The target is an M15 family metallopeptidase from Cellulomonas.

Target sequence: MTDLVPIGGGHRLAPAPAAAYLRAHAAGCPGGITSSYRDPDEQRRLRALYLAGQYPAYVAPVEKSEHVLGNALDLPAEARAWMRKHPEHGFVFTDRTEDWHVAYRIVCDRCAGQPVPIPKHVEEDVTMIALARLKDMYHDGRVYVGDGVTRTHVTSERDLRDKQSMIRLGVLKAKTDQVHVVDSLGWLGKEV

Starting binder sequence: DDDDKPFFLVIVTFRDKDTGISVTLTKVGSTKDPNNFGKTRRKFAQEQTNEAYLKLLKKLDAQ

Computed backbone of the complex, before any changes:
Amino acid sequence: MTDLVPIGGGHRLAPAPAAAYLRAHAAGCPGGITSSYRDPDEQRRLRALYLAGQYPAYVAPVEKSEHVLGNALDLPAEARAWMRKHPEHGFVFTDRTEDWHVAYRIVCDRCAGQPVPIPKHVEEDVTMIALARLKDMYHDGRVYVGDGVTRTHVTSERDLRDKQSMIRLGVLKAKTDQVHVVDSLGWLGKEV
Amino acid sequence: DDDDKPFFLVIVTFRDKDTGISVTLTKVGSTKDPNNFGKTRRKFAQEQTNEAYLKLLKKLDAQ
């Protein structure tokens, strides 16, 4: 099952090209998409017509179709002109006979990892501290507080309540005052 | 065998105010380059932030 992210107008792409397109659009790529993800059954139907001489353009096998992989866009003139001027987003023109067709190549994306634009109705919270203990099977009797670099043992129930209160008061920055129950502690940091 | 590497924690939550639907990701990164720890941590956090936002979009689309 292809992992697809909506990119507007009823169109979808796989996660990496979706992030790249959303970034490109925010950077100025004109709107409008002619085609994006293509259902495998649709691709098989078109492939069968192509092989029977009843389709005027090449149709790739399902396992090789960039549209089925969620990796391709067909773009109108304004958008593809923009994409030609802005190859840094990783969309490349892969077929000289189809000047509307671009495919995403991660190795060509000079902007990979840059922020995807977040609309104002979506709230973001990034947290850097957590409380955790090991699952019951591995539980060493300790609760830890950590920031991903170091972790320390929370030495008593009173100490835990104090830390939870500091989180609730905003003195310690954490997503929750609840203790995470986890398989391992390495992610909290080295014990000090 | 990664005990000597600096580790860093990122927890990212996105909430769509219109629907109340949310996604939380908890991710751990590391680096062997202590001179660029802050830059590496910020880059990693941005990558996880992007991933979490795309997961929110998928979850909204599935509704």

Every structure and every effect on binding below is a computed prediction, not a measurement.

## Mutant 1: D3S + D18S + L56Q

Q: In the starting binder, the backbone of Asp3 hydrogen-bonds to target Lys190, Asp18 sits in a loop against target His121, and helical Leu56 touches target Val122. Is D3S + D18S + L56Q predicted to favour binding or disfavour it?

A: It strongly disfavours predicted binding, and the mutant cannot be placed reliably on the target. Glutamine may be a poor partner for a nonpolar valine, and the serines remove negative charge, but the three effects cannot be separated. The starting binder remains the working design.

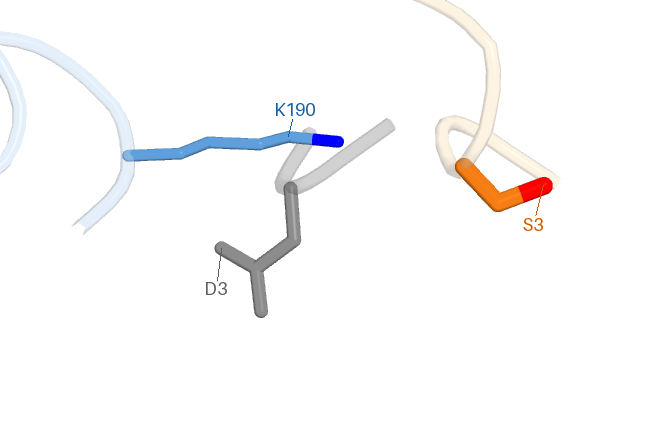
D3S near target Lys190, overlaid on the earlier pose, with the old side chain gray, the new one orange and target residues blue. Throughout, dashed lines are the polar contacts of just the one model drawn; the description keeps to bonds found in a majority of the models.

## Mutant 2: K17D

Q: Binder Lys17, in the loop after the first strand, pairs its backbone with target His121 and lies against His121 and Glu123. Does K17D leave the predicted affinity intact?

A: No, predicted affinity drops sharply, and no trustworthy pose emerges. Aspartate probably offers too little length to cover those target residues, and it brings a negative charge close to Glu123. Lys17 stays.

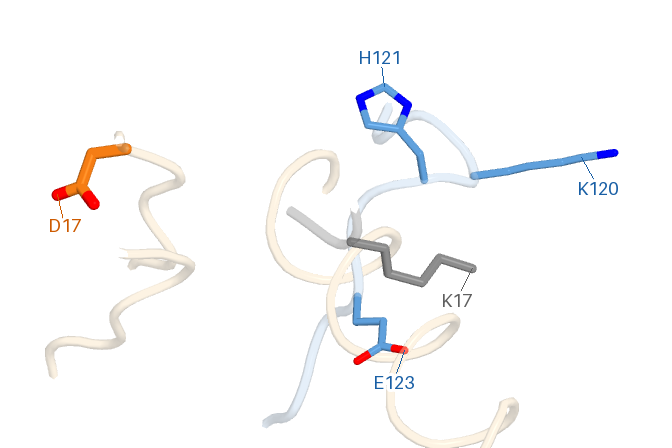
K17D overlaid on the earlier pose, beside target Lys120, His121 and Glu123.

## Mutant 3: I11V + F37L

Q: Binder Ile11, in the first strand, pairs its backbone with target Thr127 and touches Thr127 and Lys175. Phe37, in the binder's helix, rests on target Val149. Is I11V + F37L expected to be a poorer binder than the working design?

A: No, it is predicted to be about equivalent. Val11 keeps both interactions with Thr127 but no longer reaches Lys175, and Leu37 makes no consistent contact. Binder Thr24 and Val28 also lose touch with target Lys175 and Trp187, respectively. These contacts seem to matter little in this design. Neither replacement is carried forward.

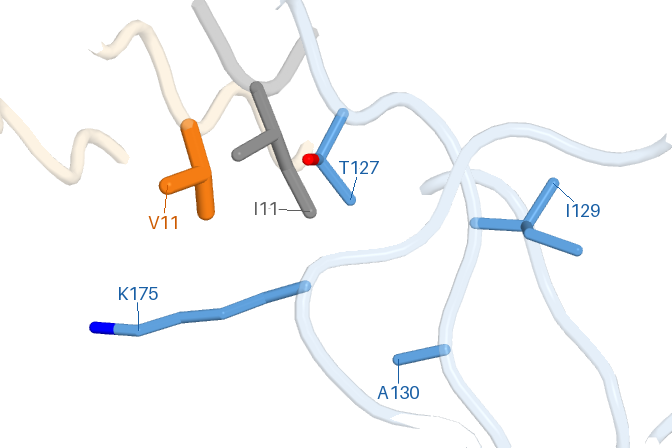
I11V with target Thr127, Ile129, Ala130 and Lys175.

## Mutant 4: P6I

Q: Binder Pro6, at the start of the first strand, has no persistent contact with the target. Can P6I be regarded as beneficial for predicted engagement?

A: Yes, it is computed to be beneficial. Ile6 nestles against target His180 and Trp187, and its neighbours rearrange. Binder Phe7 gains a backbone hydrogen bond to His180, Phe8 meets target Met128, and Asp3 forms a salt bridge with target Lys175. In exchange, binder Phe7 and Phe8 give up their backbone pairing with target Val149 and Gly148, and binder Leu9 leaves Trp187.

Isoleucine suits a strand better than proline does, and its branched hydrocarbon can cover aromatic rings. Both properties probably help. This mutant becomes the working design.

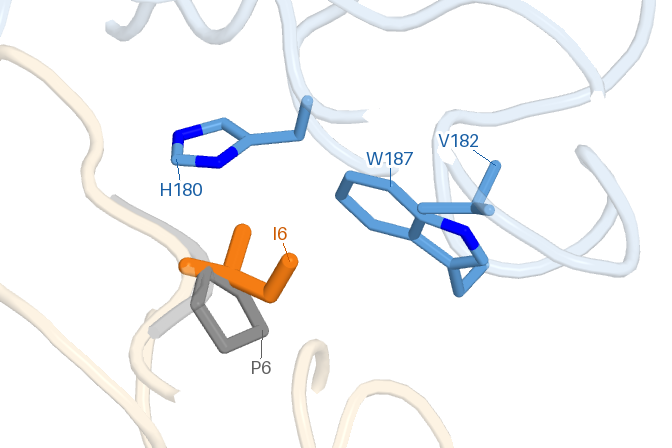
P6I with target His180, Val182 and Trp187, the old binder overlaid on the new pose.

## Mutant 5: I11V + Q46M

Q: Binder Ile11 still pairs its backbone with target Thr127, while Gln46 in the helix leans on target Pro115. If I introduce I11V + Q46M, does predicted binding go down?

A: Yes, it drops a long way in the prediction. Both new residues retain those contacts, but binder Asp3 loses its salt bridge to target Lys175, and binder Asn50 loses its hydrogen bond to the backbone of target Gly113. These indirect losses may contribute, though this mutant cannot show which replacement is responsible. Both are set aside.

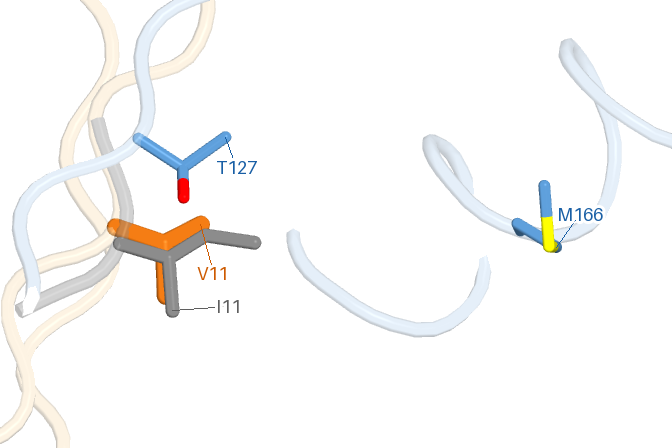
I11V near target Thr127 and Met166.

## Mutant 6: F37M + Q46L + L54E

Q: Along the working design's helix, Phe37 touches target Gly148 and Trp187, Gln46 touches target Pro115, and Leu54 touches target Val5 and Pro15. Is F37M + Q46L + L54E predicted to bind more tightly or more loosely?

A: Much more loosely, by prediction, and its position on the target is uncertain. A glutamate facing valine and proline could be costly, since neither can compensate its charge. Losing the ring at position 37 or the amide at 46 may also matter. The working design is unchanged.

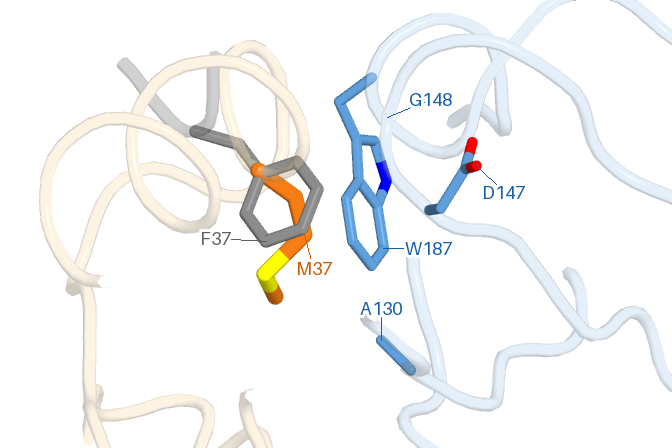
F37M overlaid on the earlier pose, with target Ala130, Asp147, Gly148 and Trp187.

## Mutant 7: F37Y

Q: F37Y adds only a hydroxyl to the binder ring that lies against target Gly148 and Trp187. Should it favour binding or disfavour it?

A: It is predicted to disfavour binding heavily. Tyr37 still touches Trp187 but loses Gly148. The site may lack room or a hydrogen-bonding partner for the hydroxyl. Leucine was tolerated here in mutant 3, before P6I, which fits a preference for nonpolar side chains without proving that a ring is needed. Phe37 stays.

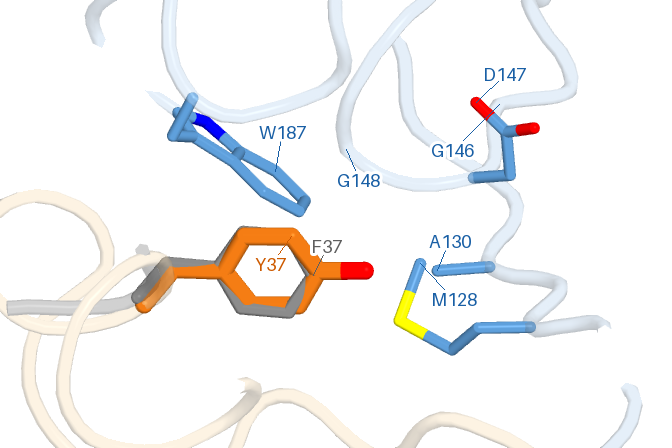
F37Y among target Met128, Ala130, Gly146, Asp147, Gly148 and Trp187.

## Mutant 8: I11V

Q: I11V alone trims one carbon from the binder residue whose backbone pairs with target Thr127. Does it leave the computed affinity intact?

A: No, computed affinity falls steeply. The backbone pairing survives, and the contacts do not explain the loss. I11V could therefore account for mutant 5 without any harm from Q46M. It was tolerated alongside F37L in the starting binder, so its cost appears to depend on the surrounding design. Ile11 is retained.

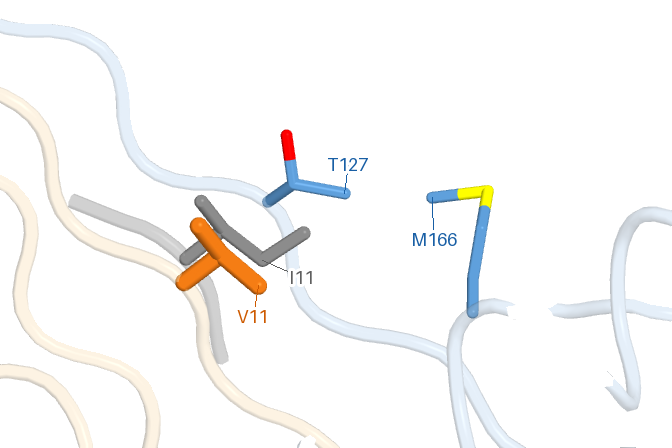
I11V on its own, beside target Thr127 and Met166.

## Mutant 9: I11Q + V12Y

Q: Next to binder Ile11 and its backbone link to target Thr127, binder Val12 touches target Val126. Is I11Q + V12Y modelled as a poorer binder than the working design?

A: Yes, it is modelled as poorer, though less severely than I11V alone. Gln11 and Tyr12 preserve the local contacts, while the helix changes its footing. Binder Phe37 gains target Ala130, binder Arg41 hydrogen-bonds to the backbone of target Val126, and binder Thr49 reaches target Ile118. Meanwhile, binder Gln46, Asn50 and Tyr53 lose their links to target Pro115, Gly113 and Val122, respectively.

The bulky tyrosine might be nudging the helix, but its effect is not isolated. Neither replacement is kept.

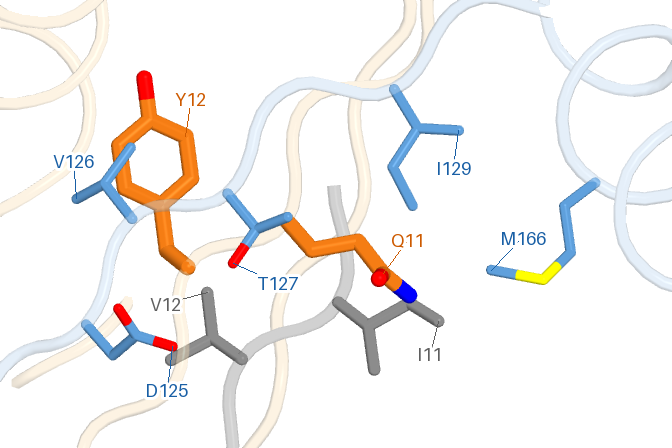
I11Q + V12Y with target Asp125, Val126, Thr127, Ile129 and Met166.

## Mutant 10: L57I

Q: Late in the binder's helix, Leu57 sits against target Val5 and Pro6. Can L57I be expected to benefit engagement of the target?

A: No, it is predicted to be highly detrimental, and no dependable pose is found. The two side chains are isomers, so shape is the likely issue. Isoleucine branches next to the backbone, which suits a helix less well and may spoil the fit against this nonpolar patch. Leu57 stays.

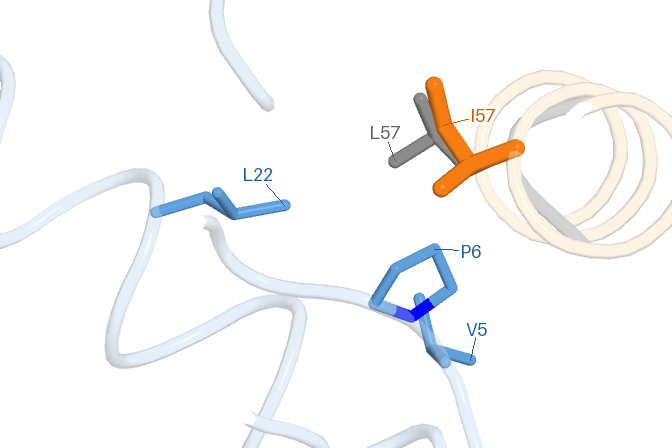
L57I overlaid on the earlier pose, near target Val5, Pro6 and Leu22.

## Mutant 11: L25R + E51A

Q: Neither Leu25, in the binder's second strand, nor Glu51, in its helix, has a regular contact with the target. If I introduce L25R + E51A, does predicted binding go down?

A: No, predicted binding goes up. Neither new residue settles against the target, but binder Lys5 gains a backbone hydrogen bond to target His180, and binder Phe37 gains target Ala130. The effect is presumably indirect. Alanine favours helices, and together the replacements make the binder more positive, but the contacts do not identify a cause. Both join P6I in the working design.

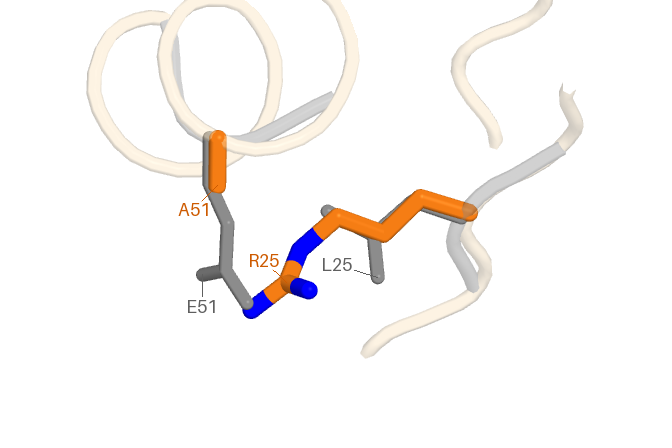
L25R + E51A, with no target residue close enough to be drawn.

## Mutant 12: K17L + N50Q

Q: Binder Lys17 lies against target His121 and Glu123 and shares a backbone hydrogen bond with His121. Binder Asn50 hydrogen-bonds to the backbone of target Gly113, Gln114 and Val116, while touching Pro115 and Val116. Is K17L + N50Q predicted to bind more tightly or more loosely than the working design?

A: Far more loosely in the prediction, with no convincing placement on the target. Leucine, like the earlier aspartate, removes a long, positive side chain from beside Glu123. Glutamine keeps the amide but extends it by a carbon, possibly overshooting the target's backbone. Either could be responsible, and neither is adopted.

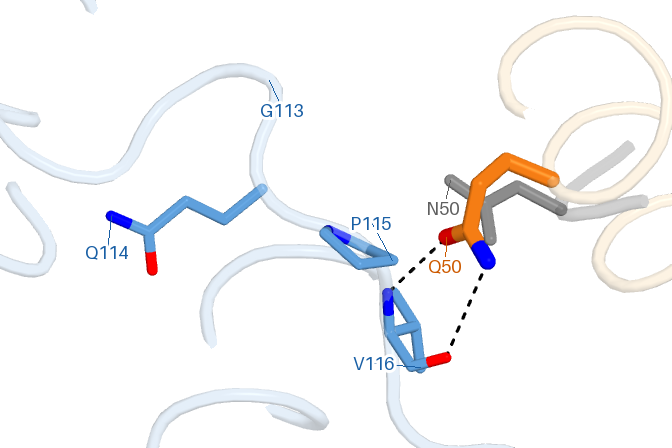
N50Q beside target Gly113, Gln114, Pro115 and Val116.

## Mutant 13: R15W + Y53F + L54K

Q: Binder Arg15 pairs its backbone with target Glu123 and also forms a salt bridge to it. In the binder's helix, Tyr53 covers target Val116, Ile118, Pro119 and Val122, and Leu54 meets target Val5 and Pro15. Is R15W + Y53F + L54K computed to favour binding or disfavour it?

A: It greatly disfavours computed binding, and the pose is unresolved. Tryptophan cannot form the salt bridge, phenylalanine lacks the hydroxyl, and lysine brings charge to a nonpolar patch. Both charges tried at position 54 now appear in much poorer mutants, although always with other replacements. The working design stands.

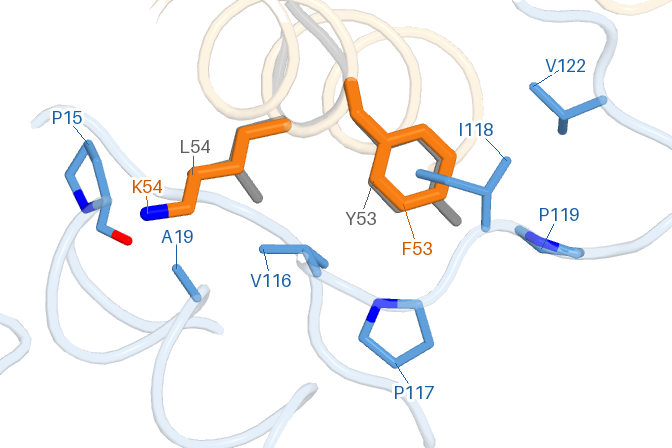
Y53F + L54K overlaid on the earlier pose, with target Pro15, Ala19, Val116, Ile118, Pro119 and Val122.

## Mutant 14: V12L + D18E + Y53F

Q: Binder Val12 touches target Val126, Asp18 touches target His121, and Tyr53 spans target Val116, Ile118, Pro119 and Val122. Does V12L + D18E + Y53F leave the predicted affinity intact?

A: No, predicted affinity is much lower. All three new residues keep their partners, yet the binder shifts. Its Lys5 and Ile6 let go of target His180, and its Phe7 leaves target Val171. Binder Leu9 and Val28 now meet target Trp187, and binder Lys17 hydrogen-bonds to the backbone of target Lys120.

The new contacts apparently do not make up for those lost, some of which arrived with the earlier improvements. The shift cannot be traced to one replacement, and none is kept.

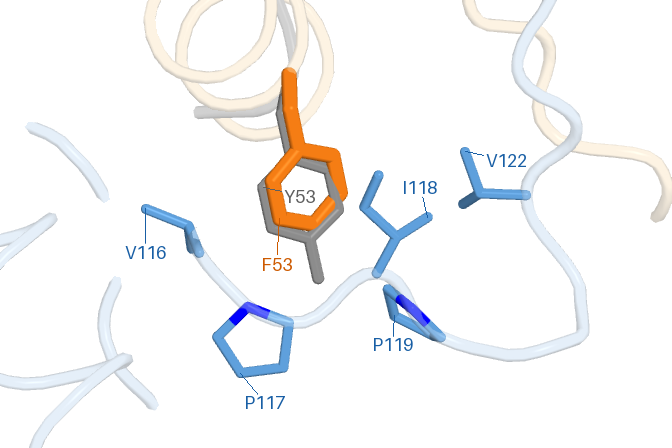
Y53F with target Val116, Pro117, Ile118, Pro119 and Val122.

## Mutant 15: F14L + D18K + R41L

Q: Binder Phe14, in the first strand, touches target Ile118, Val122 and Glu124, and Asp18 rests on target His121. Arg41, in the binder's helix, touches target Met128 and Gly148 and hydrogen-bonds to the backbone of Asp147. Is F14L + D18K + R41L expected to be a poorer binder than the working design?

A: No, it is predicted to be a better binder. Leu14 and Lys18 keep the old partners. Leu41 gives up the hydrogen bond and Gly148 but lies against Met128 and Asp147. Binder Ala45 also reaches Met128, while binder Phe8 and Val10 leave it and Phe8 loses target Ala130.

Met128 thus passes from the binder's strand to its helix, where leucine may suit its nonpolar side chain. Lys18 may also complement the acidic stretch around target Glu123. No replacement can take sole credit, and all three are carried forward.

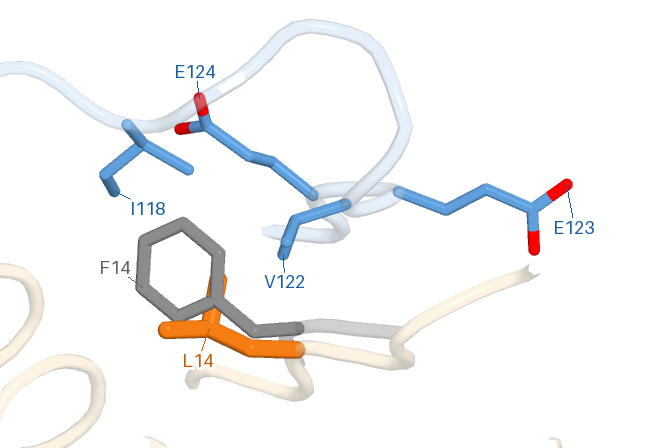
F14L with target Ile118, Val122, Glu123 and Glu124.

## The resulting design

Mutant 15 is the best overall, differing from the start by P6I + F14L + D18K + L25R + R41L + E51A. It is predicted to bind far better than the starting binder, with a confidently modelled interface.

Final binder sequence: DDDDKIFFLVIVTLRDKKTGISVTRTKVGSTKDPNNFGKTLRKFAQEQTNAAYLKLLKKLDAQ

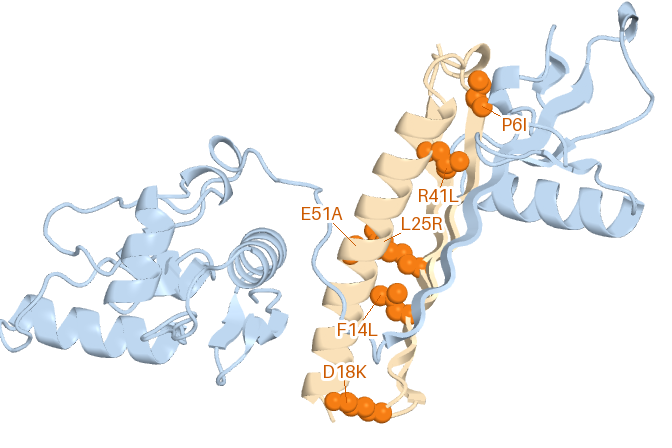
The whole final complex, with the target pale blue, the binder pale orange and the side chains that differ from the start as orange spheres.

## What the predictions favour

The predictions favour a binder strand that pairs with the target's exposed strand. Binder positions 9, 11, 13, 15 and 17 make backbone hydrogen bonds to target Ile129, Thr127, Asp125, Glu123 and His121, respectively. At one end, binder Ile6 covers target His180 and Trp187, the only improvement traced to a single replacement. At the other, the long, positive Arg15 and Lys17 face target Glu123. In between, the favoured binder has isoleucine at 11, valine at 12 and leucine at 14.

The binder's helix supplies much of the remaining interface. Nonpolar Phe37 lies by target Gly148 and Trp187, Leu41 and Ala45 cover target Met128, and Arg42 forms a salt bridge with target Asp147. The short amide of Asn50 bonds to the target's backbone at Gly113, Gln114 and Val116. Tyr53 covers target Val116, Ile118 and Pro119, while Leu54 and Leu57 meet the nonpolar patch around target Val5. The charged Lys58 and Asp61 pair with target Asp3 and Arg12.

The clearest things to avoid are aspartate at binder position 17, tyrosine at 37, isoleucine at 57 and, once Ile6 is present, valine at 11. Charge at 54, glutamine at 50, phenylalanine at 53 and loss of Arg15 are also suspect, though they appear only in combinations. Even a conservative replacement that keeps its local contacts can sharply lower predicted binding to this target.